# Side-chain preferences at the interface between a minibinder and a YceI-like protein

The target is a lipid/polyisoprenoid-binding YceI-like domain-containing protein from Polynucleobacter: MNFFYITALLLTLVTSSAQAAEIYITDPEHTFVSFSYKHLAYSIQTSRFDRVNGTITLNDQMDGGAIDVAIETGSVSTGSDTFNKLLRSESYFNSEKFPVAKFTSDKVIFNDQTITSLSGELTIKGITKPVNIEVSNFACSRNLITLKYMCGANASAKLSRSEFDLGKYVPFVGDEISLNIVIEASKE

The starting design is a 65-residue minibinder: GDDDDDDLSDEELEAQADAILDAIERNYRRNPEANPEYRKLVENMTPATRKKSRKELKEALQTPL

The site comprises target residues Lys38 to Tyr42, a loop from Tyr169 to Val173, and a patch formed by Thr82, Phe83, Leu86 and Tyr92. The binder's three helices converge on target Phe172, while its tail residues Pro64 and Leu65 cover the patch. All structures and binding outcomes described here are computed, and none has been tested experimentally. Each candidate derives from the current lead, initially the starting design, and is compared with it.

## Asparagine 35 to tyrosine

With asparagine 35 mutated to tyrosine, predicted affinity stays about the same, and the lead stands. This binder loop residue trades its hydrogen bond to target Lys38 for a glancing contact, and binder Ala34 loses its backbone bond to that lysine, suggesting that neither bond is essential.

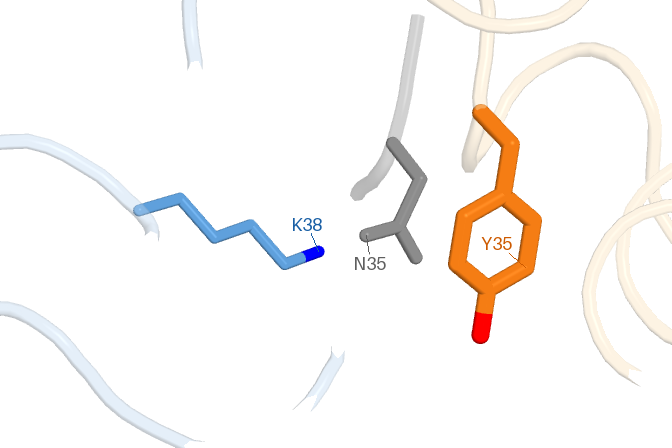
Asparagine 35 to tyrosine beside target Lys38, with the old side chain gray, the new one orange and the target blue. The close-ups each come from a single predicted structure, whose polar contacts are dashed; some don't hold up in repeat predictions, and the text doesn't count them.

## Asparagine 27 to methionine and glutamate 56 to glutamine

Grafting these mutations onto the current lead leaves its modelled grip essentially unchanged, and neither is kept. In helix 1, Met27 rests against target Ala41, which asparagine only grazes. In helix 3, Gln56 retains target Phe172 but loses Tyr169. The effects may be small, or may cancel.

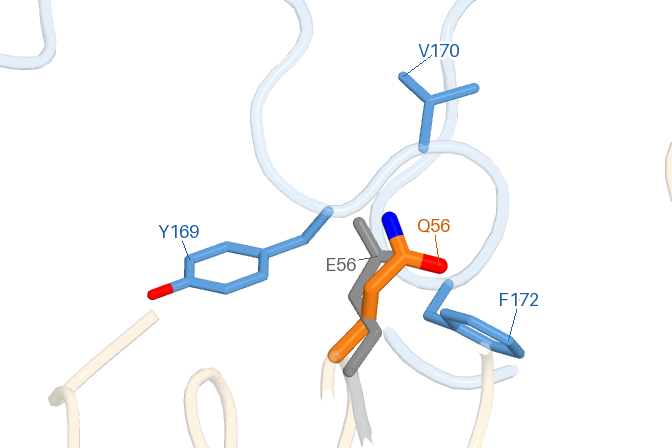
Glutamate 56 to glutamine, with target Tyr169, Val170 and Phe172.

## Glutamate 56 to methionine and leucine 65 to valine

This pair brings a predicted gain in affinity, and both mutations enter the lead. Met56 meets the same target residues as glutamate, Tyr169 and Phe172. Val65 preserves the tail's backbone hydrogen bond to target His39 and its contacts with Phe83, Tyr92, Tyr169 and Val173. Uncharged methionine may suit aromatic neighbours better, but the unchanged contacts do not explain the gain, and neither mutation can be credited alone.

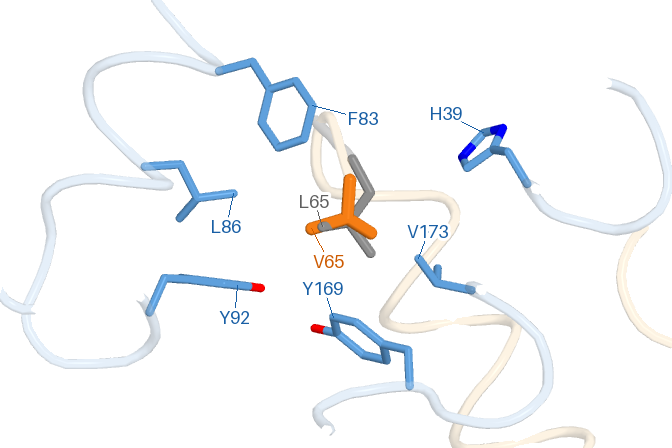
Leucine 65 to valine, with target His39, Phe83, Tyr92 and Tyr169.

## Alanine 60 to isoleucine

Once alanine 60 becomes isoleucine, the binder is expected to grip more tightly, and this candidate becomes the current lead. From helix 3, alanine reaches only target Tyr169, whereas isoleucine also reaches Leu40 and Phe172. The larger, branched side chain plausibly fills a hydrophobic space between the two target loops. Elsewhere, binder Ile20 gains contact with target Leu40, and hydrogen bonds form from binder Tyr38 to the Leu40 backbone and from binder Glu59 to target Tyr169.

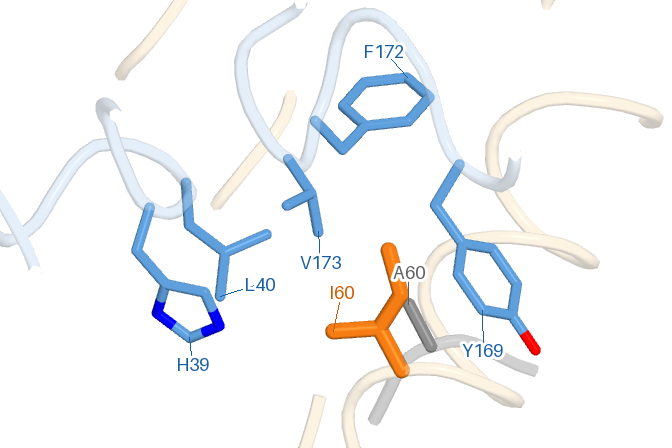
Alanine 60 to isoleucine, with target Leu40, Tyr169 and Phe172.

## Tyrosine 38 to phenylalanine, lysine 55 to glutamate and methionine 56 to glutamate

Modelled with the target, this variant seems no different as a binder and is set aside. In helix 2, Phe38 loses the hydrogen bond to target Leu40 but adds Ala41 and Phe172 to its Pro171 contact. Binder position 55 stays off the interface, while Glu56 only skims the target loop that methionine lies against. Methionine therefore appears dispensable, at least in this combination.

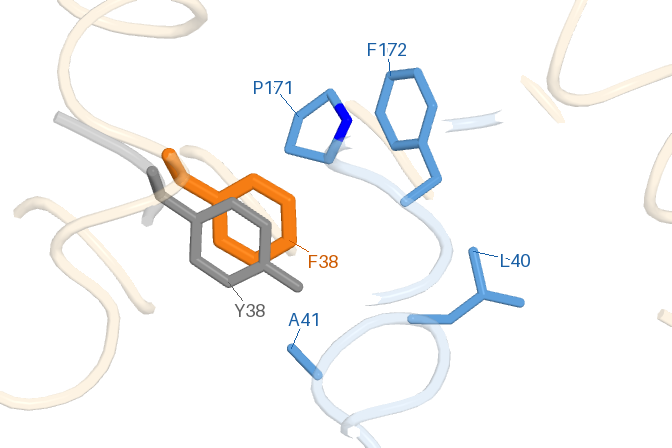
Tyrosine 38 to phenylalanine, with target Leu40, Ala41, Pro171 and Phe172.

## Alanine 23 to histidine and tyrosine 38 to phenylalanine

With both mutations present, computed affinity holds roughly level, so neither is adopted. In helix 1, Ala23 scarcely reaches target Ala41, whereas histidine contacts Ala41 and Tyr42 and hydrogen-bonds to the Leu40 and Ala41 backbone. Binder Phe38 again exchanges its hydrogen bond for nonpolar contact. The new bonds may only repay the cost of removing water from polar groups.

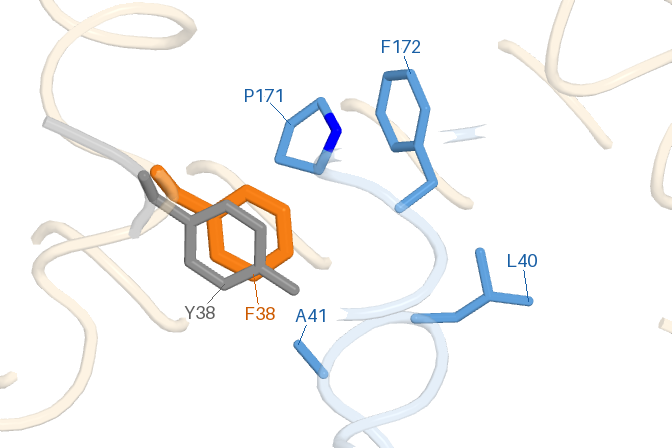
Tyrosine 38 to phenylalanine among target Leu40, Ala41, Pro171 and Phe172.

## Alanine 23 to histidine

Introducing alanine 23 to histidine alone leaves the predicted grip much as it was, and the lead is retained. Here the histidine lies against target Tyr42 without bonding to the backbone, while binder Tyr38 shifts its hydrogen bond from target Leu40 to Ala41. The ring seems to be accommodated without clear benefit.

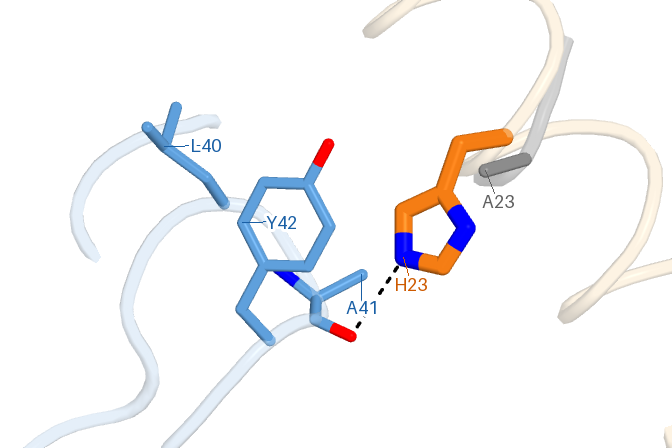
Alanine 23 to histidine, with target Leu40, Ala41 and Tyr42.

## Asparagine 35 to tyrosine and tyrosine 38 to phenylalanine

This pairing is predicted to be about neutral for affinity and is not carried forward. Binder position 35 exchanges a marginal contact with target Lys38 for packing against Ala41. Binder Phe38, lacking the hydroxyl bond, touches target Leu40, Ala41, Pro171 and Phe172. Broader aromatic coverage here apparently adds little.

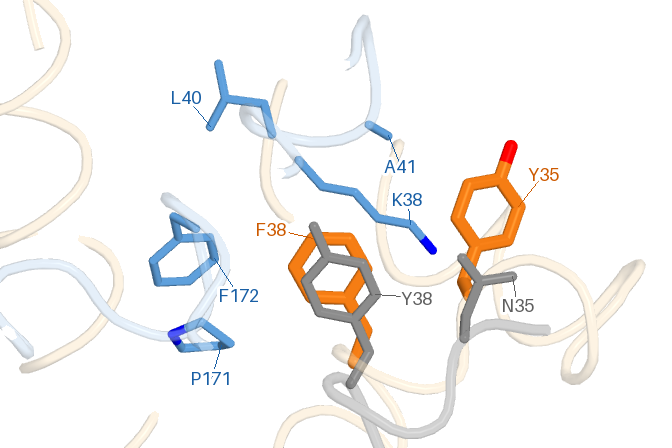
Asparagine 35 to tyrosine and tyrosine 38 to phenylalanine, with target Lys38, Ala41 and Pro171.

## Tyrosine 38 to phenylalanine

Once tyrosine 38 alone becomes phenylalanine, the binder is expected to hold about as tightly as the current lead, which stays. The ring keeps target Pro171 and gains Phe172, but the bond to Leu40 disappears, as do the links from binder Ile20 to target Leu40 and binder Ala34 to target Lys38. The hydroxyl thus seems optional.

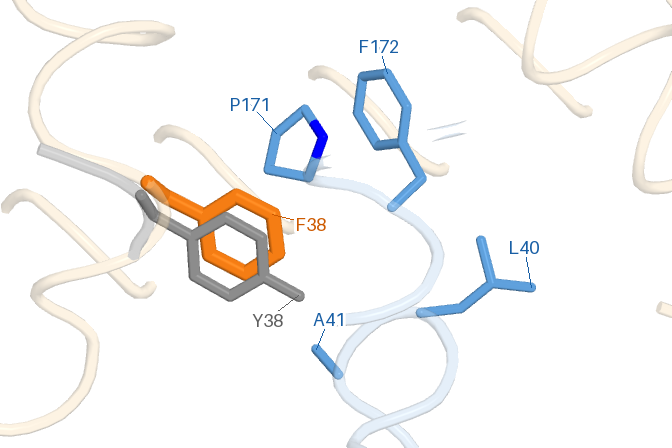
Tyrosine 38 to phenylalanine beside target Leu40, Ala41, Pro171 and Phe172.

## Tyrosine 38 to phenylalanine, serine 53 to histidine and valine 65 to isoleucine

In the modelled complex, this variant appears to be a weaker binder, and it is dropped. Binder Phe38 keeps only target Pro171, and His53 in helix 3 contacts target Phe172 as serine does. At the tail, Ile65 loses target Tyr92. Since Phe38 is tolerated alone, added bulk at position 53 or 65 is the likelier cause.

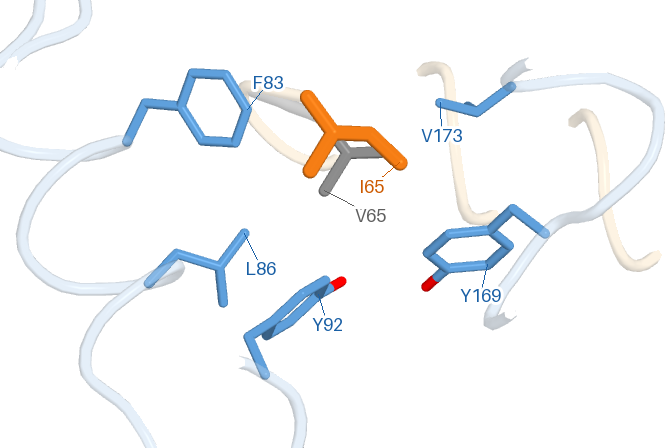
Valine 65 to isoleucine, with target Phe83, Tyr92 and Tyr169.

## Leucine 41 to phenylalanine and proline 64 to lysine

With these mutations, predicted affinity falls sharply, and both are discarded. In helix 2, Phe41 retains leucine's contacts with target Pro171 and Phe172. Binder Lys64, however, abandons proline's seat on target Thr82, Phe83 and Leu86. Binder Val65 also loses target Tyr92, and binder Tyr38 its bond to target Leu40. A flexible, charged residue may unsettle the tail, although crowding by Phe41 cannot be excluded.

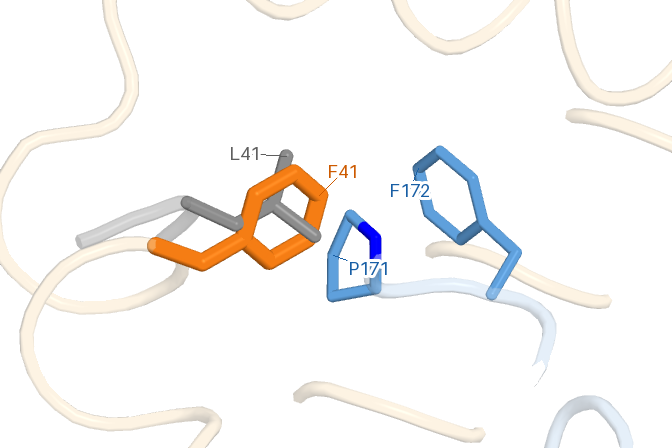
Leucine 41 to phenylalanine, with target Pro171 and Phe172.

## Asparagine 35 to leucine, leucine 57 to asparagine and isoleucine 60 to valine

Grafting this set onto the current lead greatly loosens its computed grip, so none is kept. Binder Leu35 makes no lasting contact. In helix 3, Asn57 puts a polar amide where leucine meets target Phe172, while Val60 loses that ring and gains target His39 and Val173. Poorer hydrophobic enclosure of Phe172 is a plausible cause, though the mutations are not separated.

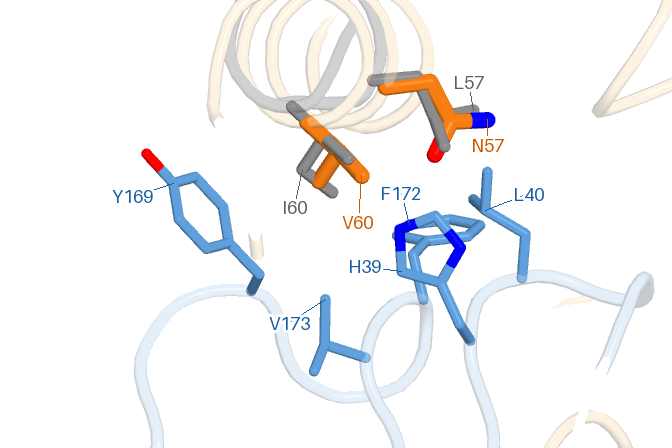
Leucine 57 to asparagine and isoleucine 60 to valine, with target Leu40, Tyr169 and Phe172.

## Isoleucine 24 to lysine, asparagine 27 to glycine and isoleucine 60 to methionine

The prediction for this combination is a large loss of affinity, leaving the lead in place. Binder Lys24 and Met60 both give up target Phe172, the lysine turning to Leu40 and Ala41 and the methionine adding His39 and Val173. Binder Glu59 loses its bond to target Tyr169, and Gly27, now out of contact, may destabilize helix 1. Again, new contacts seem unable to replace the original packing.

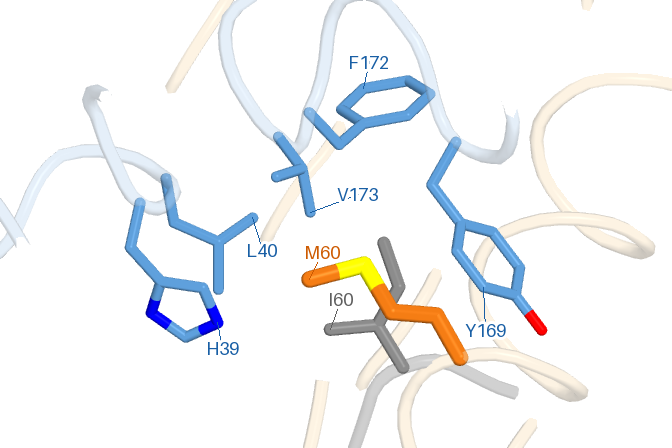
Isoleucine 60 to methionine, with target His39, Leu40, Tyr169, Phe172 and Val173.

## Leucine 21 to valine, tyrosine 38 to tryptophan and leucine 41 to phenylalanine

Once these mutations are made, the binder is expected to grip more loosely, and the candidate is rejected. The shorter Val21 in helix 1 no longer reaches target Phe172. Binder Trp38 gains that ring but loses the bond to target Leu40, and binder Phe41 loses target Pro171. Larger aromatics on helix 2 may fit poorly or fail to compensate for the shortened residue.

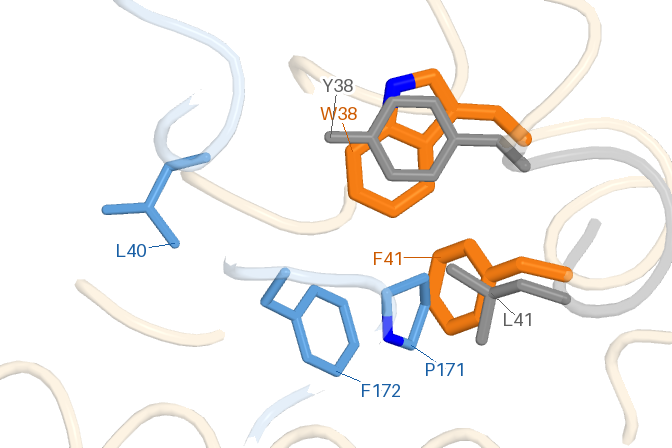
Tyrosine 38 to tryptophan and leucine 41 to phenylalanine, with target Leu40, Pro171 and Phe172.

## Lysine 55 to glutamate

As modelled, the lysine 55 to glutamate variant binds much like the current lead and does not replace it. Neither side chain engages the target from this helix 3 position, which probably explains why charge reversal is tolerated.

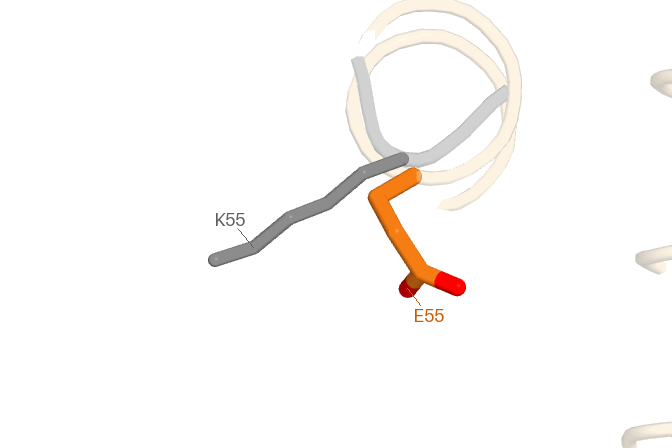
Lysine 55 to glutamate, with no target residue near enough to show.

## Glycine 1 to serine, alanine 23 to histidine and lysine 51 to arginine

With these mutations together, affinity is predicted to increase, and all three join the lead. Binder positions 1 and 51 have no persistent target contact before or after. Binder His23 replaces alanine's slight contact with packing against target Ala41 and Tyr42 and hydrogen bonds to the Leu40 and Ala41 backbone. Binder Tyr38 redirects its bond from target Leu40 to the Pro171 backbone and gains Phe172.

Histidine alone is neutral, as is histidine making these same bonds alongside Phe38. Cooperation with Tyr38 or an indirect effect of the other mutations is possible, but the gain can be assigned only to the set.

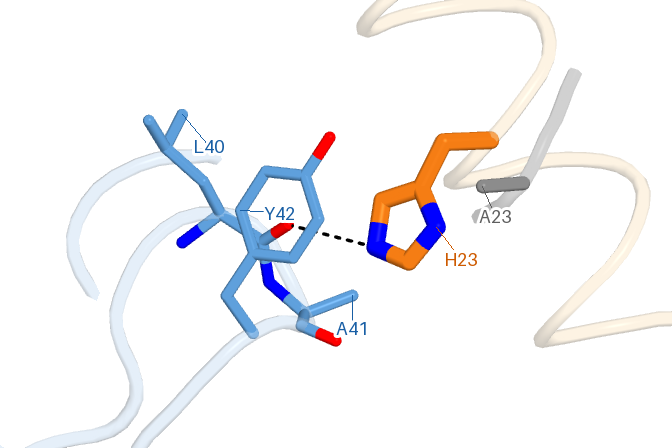
Alanine 23 to histidine beside target Leu40, Ala41 and Tyr42.

## Asparagine 27 to isoleucine, glutamate 37 to tryptophan and proline 64 to leucine

Adding these mutations to the current lead severely weakens its predicted hold, and they are abandoned. Binder position 27 still only brushes target Ala41. In helix 2, Trp37 exchanges a salt bridge with target Lys38 for contacts with Val170, Pro171 and Asp175. Binder Leu64 keeps just a faint contact with target Phe83, and binder His23 loses target Tyr42 and its bond to Leu40. Losing the salt bridge, the proline's fit or both could account for the decline.

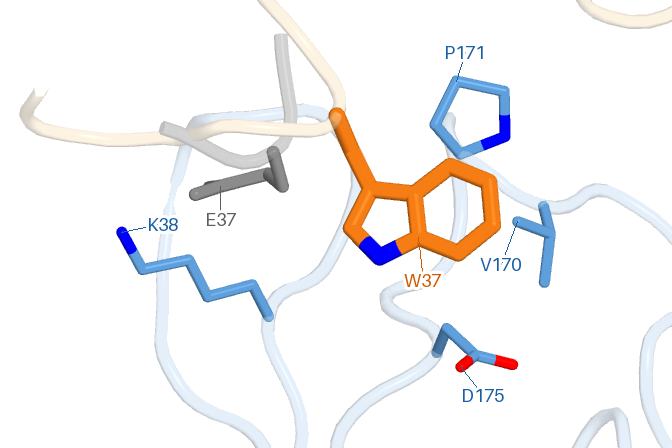
Glutamate 37 to tryptophan, with target Lys38, Val170, Pro171 and Asp175.

## Leucine 57 to phenylalanine

Leucine 57 to phenylalanine carries a large predicted loss of affinity and is not retained. The ring keeps target Phe172 and reaches Leu40, which binder Ile60 now also touches. However, binder Ile20 loses Leu40, and binder His23 loses its bonds to the target backbone. The bulkier side chain probably crowds the interface and displaces helix 1.

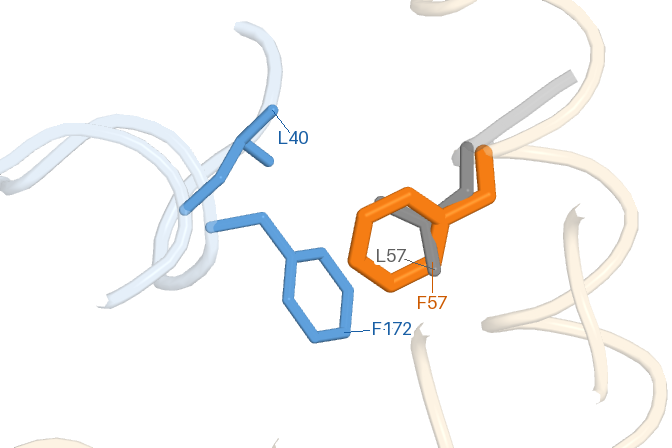
Leucine 57 to phenylalanine, with target Leu40 and Phe172.

## The final design and the preferences of the site

The best design overall has the sequence: SDDDDDDLSDEELEAQADAILDHIERNYRRNPEANPEYRKLVENMTPATRRKSRKMLKEILQTPV

It combines glycine 1 to serine, alanine 23 to histidine, lysine 51 to arginine, glutamate 56 to methionine, alanine 60 to isoleucine and leucine 65 to valine. Its interface is modelled with confidence, and its predicted binding is far better than that of the starting design.

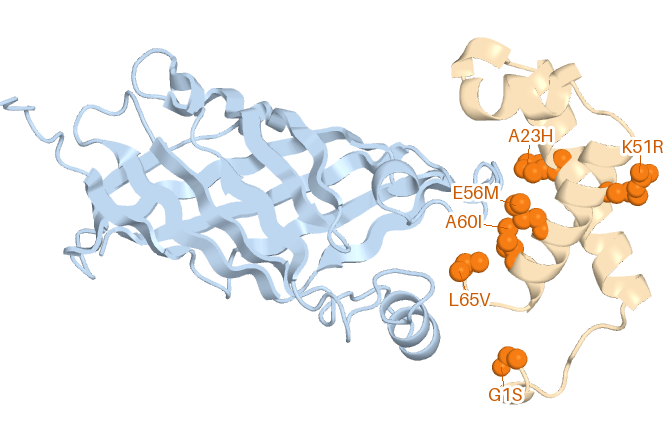
The final complex, with the target pale blue, the binder pale orange and side chains that differ from the start as orange spheres.

The predictions favor a closely fitted, largely aliphatic enclosure of target Phe172, built from binder Leu21, Ile24, Leu41, Met56, Leu57 and Ile60. Size matters alongside hydrophobicity: isoleucine in place of alanine at position 60 helps by itself, whereas phenylalanine at 57 is strongly disfavored. Around this core, binder position 38 accepts tyrosine or phenylalanine, His23 can bond to the target backbone although it brings no gain alone, and Glu37 pairs with target Lys38. Binder positions 35 and 55 tolerate the single mutations tried.

At the tail, the predictions favor rigid Pro64 and compact Val65 against the patch around target Phe83. Combinations that replace this proline, or that put shorter or more polar side chains at binder positions 21, 24 or 57, all fare worse in the models and are best avoided, even when they create new contacts elsewhere.